# A nanobody against a Meiothermus nucleotidyl transferase domain protein

The target was a polymerase nucleotidyl transferase domain-containing protein from Meiothermus, and the binder was a nanobody of 113 residues.

Target sequence: MTIRERILKQLDALSPAQLAELLDDLEARTRPPLNKEAVLALREPIRALAQRYGVERLWLFGSVVRGTAQAGSDVDFLAQFARAKLEDRLDFKEGLEALLGWPVEVVEVAHLHPEVQESIWAEAVEL

Starting design: EVQLVESGGGVVQPGGSLRLSCVASRIIFSLYMFAWYRQTPGNQRDWLATINTRGNTFYADSVKGRFTVSRDNAKNTVYLQMNSLRPEDTALYYCRDIYLDYWGQGTLVTVSS

Folding the sequences together gives this model.
């Protein structure tokens, strides 16, 4: 009996609640990885969130832009805020995570580490 | 090949309501995000609403409070409930699969007295 056949056979033993939990886990495992094109296709809702939380300019960078993102990778954004408020950065991060369904890192332009600035700006894609 | 088919468009008076449907086929529907757009002649498509895989919704300011996007994963369908319709809502309405970048053919909504 194949692994697939064993899984299918055991599904009959599960309650509706157990099936719902299993479906959530399965969808998390089989979800296509977020790529650059998918993030860019979400530009409009991303800009709406940015406007809400006072982000003047926004860039995508990191493994998603390079095409090397893996399961567990953060989606990296570089943001220029109109005002430097910690609450806005955290709320923007949470809004992006709610939209994308992936972990997000929001780096402020003013706090960009000098040792990585050149590499980040070389790959950054403005949203 | 993925197909998205919009329906539910029609003619309605100002202040009226319509419910658009977008039926997706040949995908595992629950894994994908969907969005609604509309287009008037001579203009670019305008983003209206997005619904992610967990059912979280996001709206353009122009429709917030009047339009509601929802999904039914069992029916492979995304809905756009449009309330308090105005003449400026007259357009061709499209649904889009974000990941696969597929578009439906559109359904026409006309709001006129």
């Amino acid at each position: 009996m194949t692994i697939r056949e064993r899984i299918l056979k055991q599904l009959d033993a599960l309650s509706p609640a157990q099936l719902a939990e299993l479906l959530d886990d399965l969808e998390a495992r089989t979800r296509p990885p977020l790529n650059k094109e998918a993030v860019l296709a979400l530009r409009e809702p991303i800009r709406a969130l940015a406007q809400r939380y006072g982000v003047e300019r926004l860039w995508l960078f990191g493994s998603v832009v390079r095409g090397t993102a893996q399961a567990g990778s953060d989606v990296d954004f570089l943001a220029q805020f109109a005002r430097a408020k910690l609450e806005d950065r955290l709320d923007f991060k949470e809004g992006l995570e709610a939209l994308l369904g992936w972990p997000v890192e929001v780096v402020e332009v003013a706090h960009l580490h000098p040792e990585v600035q050149e590499s980040i700006w070389a790959e950054a894609v403005e949203l | 090949e993925v197909q998205l088919v919009e329906s539910g468009g029609g003619v309605v008076q100002p202040g009226g309501s319509l419910r658009l449907s977008c039926v997706a086929s040949r995908i595992i529907f629950s894994l994908y995000m969907f969005a609604w757009y509309r287009q008037t002649p001579g203009n670019q498509r305008d983003w209206l609403a997005t619904i992610n895989t967990r059912g979280n919704t996001f709206y353009a300011d122009s429709v917030k409070g009047r339009f509601t996007v929802s999904r039914d994963n069992a029916k492979n369908t995304v809905y756009l409930q449009m309330n308090s319709l105005r003449p400026e809502d007259t357009a061709l309405y499209y649904c889009r699969d974000i990941y696969l970048d597929y578009w439906g053919q559109g359904t026409l909504v006309t709001v006129s007295s």

Residues are numbered sequentially along each chain, with no antibody numbering scheme. All structures and outcomes here were computed, so every comparison of binding is a prediction and none is a measurement.

The starting design lay across a mostly helical surface and an adjoining loop. In CDR1, S30 hydrogen-bonded to target E27, L31 rested against target E27, T30 and P32, and M33 met target L42 and L100. In CDR2, N52 bonded to the backbone of target A98 and L99, N56 to that of A98, and T53 to target R31, while F58 covered target A98 and L99.

From CDR3, R96 and I98 met target A41, with I98 also reaching target L42. Binder Y99 lay along target P32, P33, L34 and A38 and bonded to the P32 backbone. In the framework, W47 sat against target E44, P45 and A48, and K64 was near the like charge of target R52.

## 1. M33T and T57A

The M33T and T57A variant, set against the starting design, was a weaker binder in the prediction. Binder M33 had reached target L42 and L100, whereas the shorter threonine only grazed L42. Binder R96 also lost target A41, and Y99 lost target P33. Position 57 made no steady contact in either form, so lost hydrophobic reach at 33 seemed the likelier cause, though it was not isolated. Neither mutation was kept.

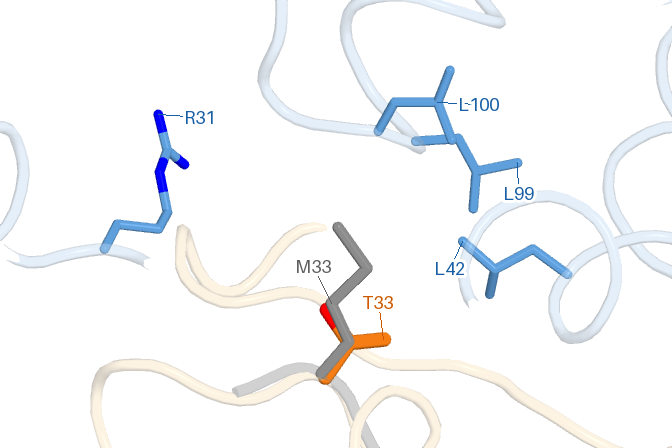
Binder M33T, with the old side chain in gray, the new one in orange, and target R31, L42, L99 and L100 in blue. Dashes in these pictures mark polar contacts in a single prediction; a bond that most other predictions lack is treated as absent in the text.

## 2. L31M and F58L

Next came L31M with F58L, and the resulting binder was predicted to be far looser than the running best. Binder M31 kept target T30 but exchanged E27 and P32 for R31. Binder L58 kept target L99 and traded A98 for P45 and L49. Elsewhere, binder N52 lost its bond to the target L99 backbone, and R96 lost target A41. Both replacements were still hydrophobic, which suggested a problem of fit, but the contacts did not single out either one. Both were dropped.

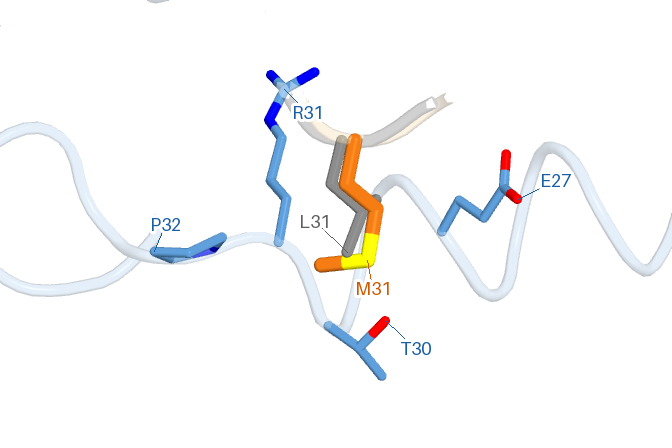
Binder L31M beside target E27, T30, R31 and P32.

## 3. I98Y and Y99F

For the I98Y and Y99F variant, predicted affinity fell relative to the running best. Binder Y98 met the same target residues as isoleucine, A41 and L42, so its extra bulk found no new partner. Binder F99, lacking the hydroxyl, lost the bond to the target P32 backbone and also its contacts with P33 and L34. Binder F58 shifted from target A98 to L49, and R96 left target A41. Either mutation could have contributed, and the starting design stayed.

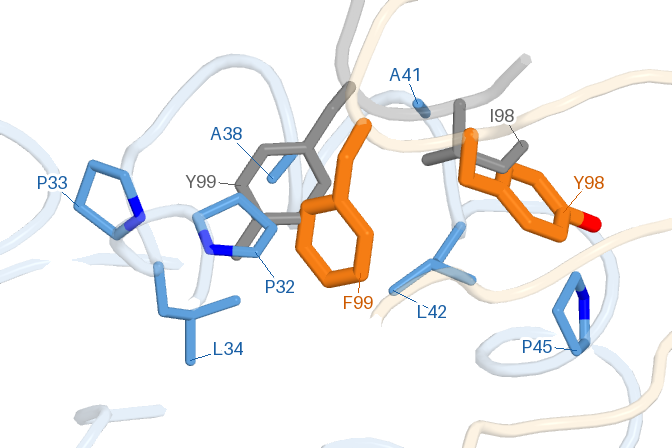
Binder I98Y and Y99F among target P32, P33, L34, A38, A41 and L42.

## 4. T53S

The T53S variant was modelled as roughly equivalent in binding to the running best. Threonine had hydrogen-bonded to target R31, while serine made no steady contact, and binder Y99 slipped off target P33. Those contacts apparently contributed little in this design. With no gain, the mutation was not carried forward.

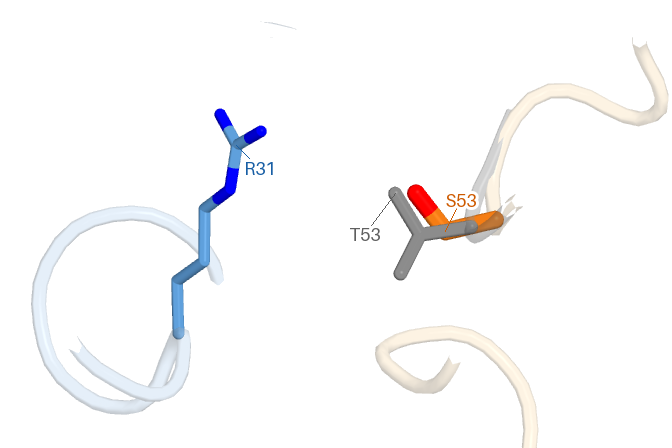
Binder T53S near target R31.

## 5. T50G and N56E

The pair T50G and N56E gave a binder expected to be much looser than the running best. Binder T50 had lightly brushed target L42, P45 and L99, and N56 had bonded to the target A98 backbone. The variant could not be placed reliably, so its contacts were unknown. Glycine may have loosened the start of CDR2, or glutamate may have suffered because it cannot donate a hydrogen bond to a backbone carbonyl. Neither was retained.

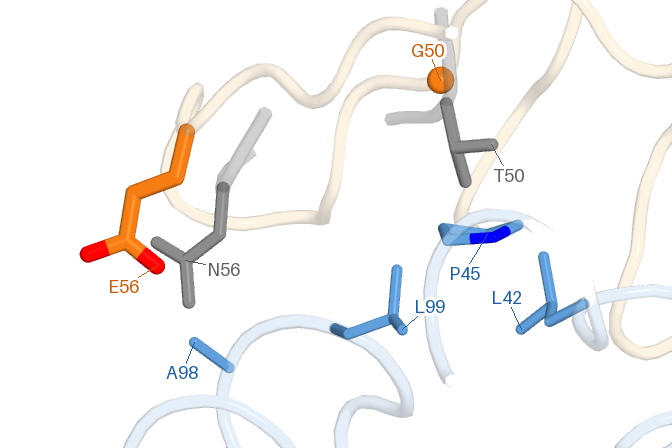
Binder T50G and N56E with target L42, P45, A98 and L99.

## 6. L31S and N56Q

With L31S and N56Q, computed affinity fell far below that of the running best. Binder S31 made a hydrogen bond to target T30 but gave up leucine's packing across E27, T30 and P32. Binder Q56 only skimmed target A98, without asparagine's backbone bond. Binder N52 also lost its bond to target L99, and Y99 lost target P33 and L34. One new polar contact evidently could not offset losses across all three CDRs, and the pair was discarded.

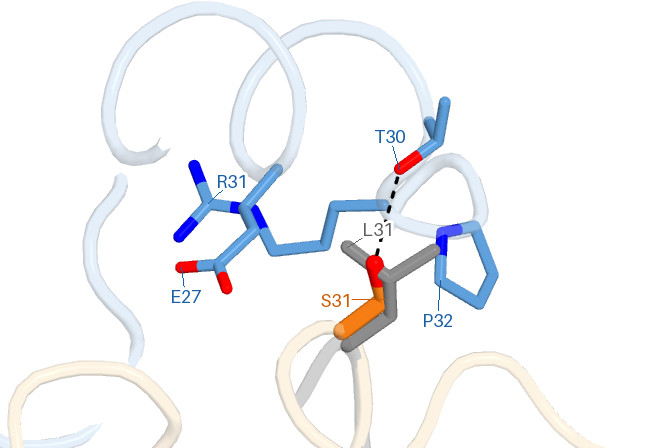
Binder L31S facing target E27, T30, R31 and P32.

## 7. F58Y and Y99F

The F58Y and Y99F variant, set against the running best, was predicted to bind about equally well. Binder Y58 traded target A98 for P45, stayed on L99 and gained a bond to its backbone. Binder F99 kept target P32, L34 and A38 but lost P33 and the P32 backbone bond, and binder S30 lost its bond to target E27. The gains and losses may have cancelled, or each may have been small. The starting design remained the running best.

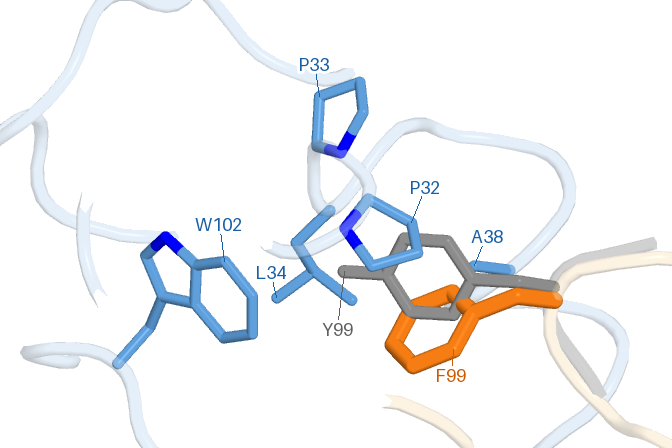
Binder Y99F alongside target P32, P33, L34 and A38.

## 8. F58K

Here F58K was tried alone, and the modelled binder was far looser than the running best. Phenylalanine had covered target A98 and L99, and with lysine no trustworthy binding arrangement emerged. A reasonable inference was that this nonpolar patch offered nothing to repay the cost of stripping water from a charged amine. Phenylalanine stayed.

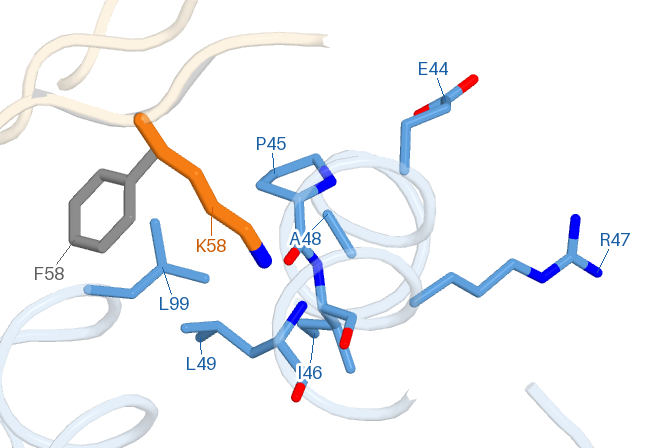
Binder F58K, laid onto the earlier design's pose, with target P45, A48, L49 and L99 among the residues drawn.

## 9. L31W and Y99M

For the L31W and Y99M variant, predicted affinity rose above that of the running best. Binder W31 kept leucine's contacts with target E27, T30 and P32, added R31, and hydrogen-bonded to the E27 backbone. Binder M99 held target L34 and A38 but gave up P32 and P33, including the backbone bond. The indole, with a broad face and an NH donor, was the more plausible source of the gain, although this variant did not separate the two. Both were carried forward.

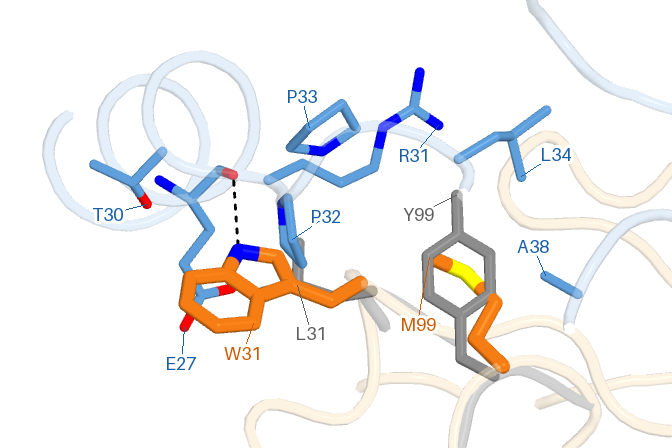
Binder L31W and Y99M with target E27, T30, R31, P32, P33, L34 and A38.

## 10. M99R

The single mutation M99R produced a binder predicted to be tighter than the running best. Arginine kept target A38, let go of L34 and hydrogen-bonded to the P33 backbone. A long side chain tipped with donors probably suited the exposed carbonyls of this loop. In the binder framework, Y37 gained packing and a hydrogen bond with target E44, and W47 picked up target A48, so some benefit may have been indirect. This became the running best, carrying W31 and R99.

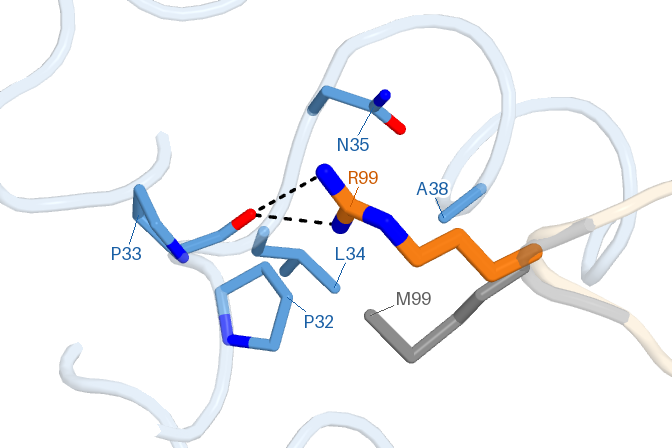
Binder M99R beside target P32, P33, L34, N35 and A38.

## 11. R96L

The R96L variant was computed to be a far weaker binder than the running best. Binder R96 had lain against target A41 and bonded to its backbone, whereas leucine, shorter and without a side-chain donor, made no lasting contact. Binder Y37 lost its bond to target E44 and W47 lost target A48, although R99 gained target P32. Arginine at 96 seemed to steady this part of the interface, and it was retained.

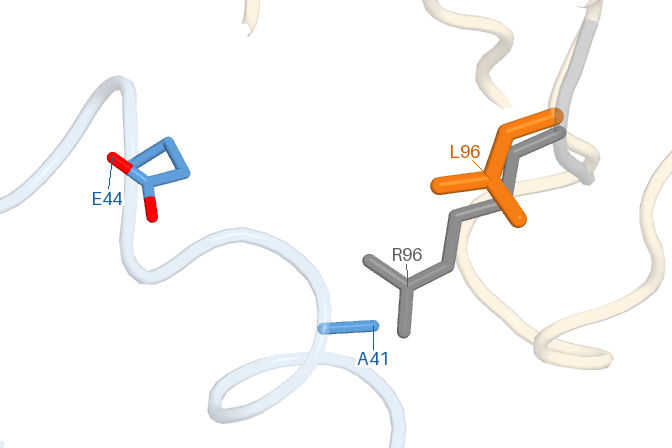
Binder R96L near target A41 and E44.

## 12. N56G and F58M

Combining N56G with F58M gave a tighter binder than the running best in the prediction. Binder G56 gave up the backbone bond to target A98 and only brushed that residue. Binder M58 left target A98 and lay against P45, L49 and L99. Nearby, binder T50 gained target L99 and N52 gained target L100 and G101, while Y37 lost target E44 and W47 lost target A48.

A smaller residue at 56 and a flexible one at 58 may together have let CDR2 settle closer. Leucine at 58 had reached the same target residues in variant 2, which fared badly, so those contacts alone did not explain the gain. Both mutations were carried forward.

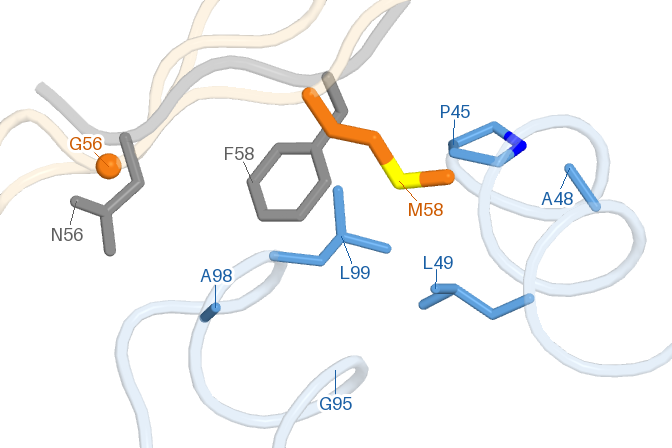
Binder N56G and F58M among target P45, A48, L49, G95, A98 and L99.

## 13. I28A and R99W

For I28A with R99W, modelled affinity fell steeply from the running best. Binder I28 had rested on target E27, which alanine scarcely reached. Binder R99, by now against target P32 and N35 and bonded to the P33 backbone, gave way to a tryptophan that met L34 and A38 without that bond. Hydrogen bonds from binder S30, W31 and R54 to target R31, T30 and G101, respectively, also disappeared. The spread of losses suggested a change in seating, and neither mutation was kept.

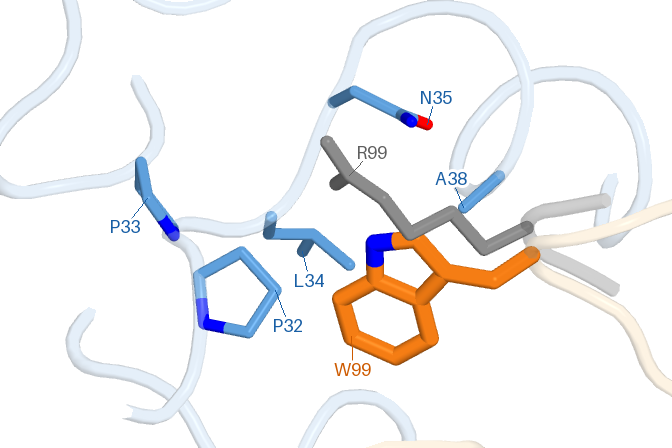
Binder R99W next to target P32, P33, L34, N35 and A38.

## 14. W31L and R99Y

The W31L and R99Y variant, which restored two starting residues, was a much weaker predicted binder than the running best. Leucine touched the same target residues as tryptophan but lacked its hydrogen bonds to target E27 and T30. Tyrosine met target P32 and L34 without arginine's bond to the P33 backbone. Binder I28, S30 and R96 also lost interactions, while T53 and I98 gained some. Packing alone apparently did not replace packing combined with hydrogen bonds, and the pair was rejected.

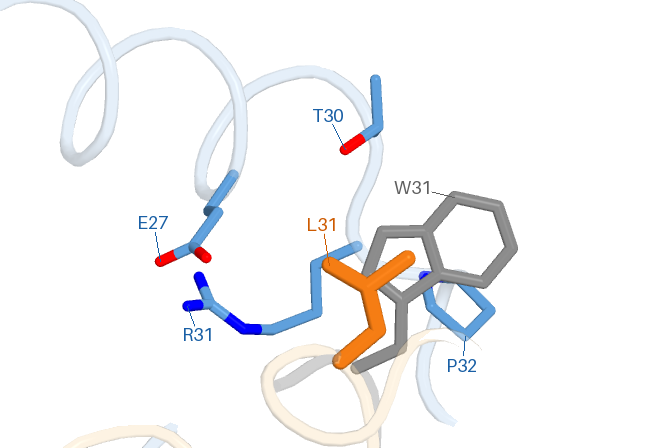
Binder W31L against target E27, T30, R31 and P32.

## 15. N52K

When N52K was tried alone, the resulting binder was expected to be far looser than the running best. Binder N52 had bonded to the backbone of target A98 and L99 and fitted against L100 and G101. The lysine variant had no dependable placement to inspect. The compact amide probably capped the end of this target helix at a distance that a long, charged side chain could not match. Asparagine stayed.

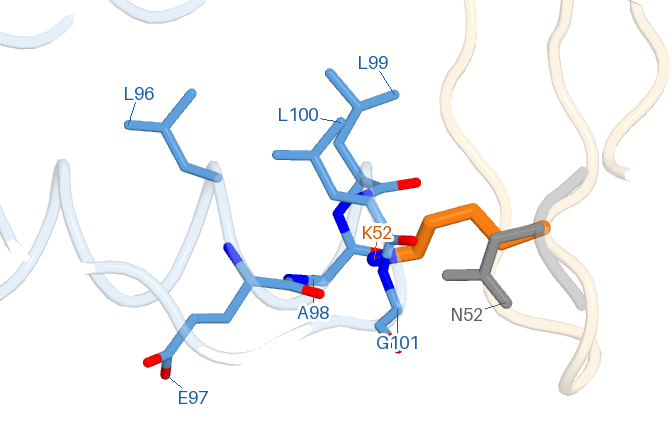
Binder N52K, laid onto the earlier design's pose, beside target L96 through G101.

## 16. G56P and R99K

With G56P and R99K, predicted affinity fell relative to the running best. Binder K99 preserved the bond to the target P33 backbone but exchanged P32 and N35 for A38. Binder P56 made fuller contact with target A98 than glycine had, yet N52 lost its bond to target L99 and its contact with L100. The binder S30 backbone also lost its bond to target R31. Proline may have constrained CDR2, or lysine may have fitted the target loop less well. Neither was kept.

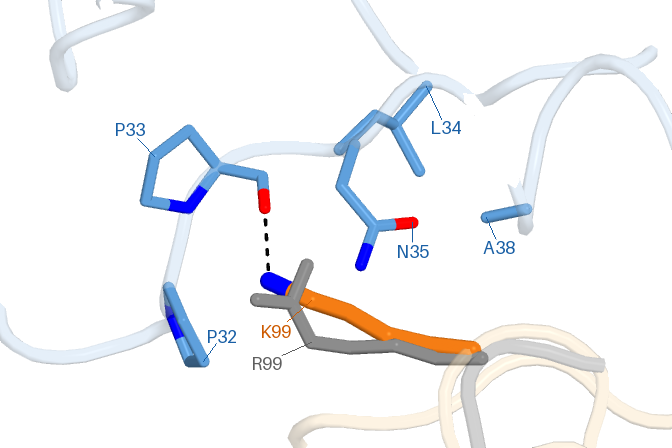
Binder R99K with target P32, P33, L34, N35 and A38.

## The final design and what the target wants

The best design overall was variant 12, which carried L31W, N56G, F58M and Y99R relative to the start and was predicted to bind far more strongly, with a confidently modelled interface.

Final design: EVQLVESGGGVVQPGGSLRLSCVASRIIFSWYMFAWYRQTPGNQRDWLATINTRGGTMYADSVKGRFTVSRDNAKNTVYLQMNSLRPEDTALYYCRDIRLDYWGQGTLVTVSS

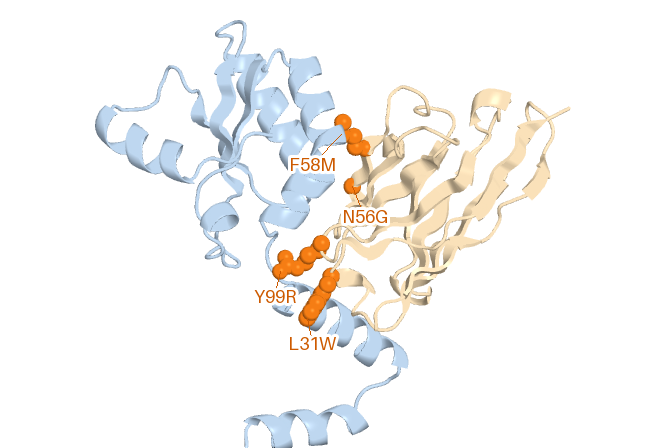
The whole final complex, with the target in pale blue, the binder in pale orange and the side chains that differ from the start as orange spheres.

Along target E27 to N35, the predictions favored side chains that both packed and donated hydrogen bonds: tryptophan at binder 31 and arginine at binder 99. Arginine's advantage over methionine was isolated, whereas tryptophan's contribution was inferred from paired changes. Binder R96 and N52 also held the target backbone, at A41 and at A98 and L99 respectively, and the single mutations R96L and N52K were each very costly.

Over target P45, L49 and L99, the predictions favored a hydrophobic residue at binder 58, best as methionine paired with glycine at 56, and strongly disfavored lysine there. Binder 53 tolerated serine. Variants that shrank binder 28, 31, 33 or 50 all did worse, though each carried a second mutation. Overall, the predictions favored a binder that covered the target's nonpolar patches, kept charge off them, and brought well-placed donors to its exposed backbone carbonyls.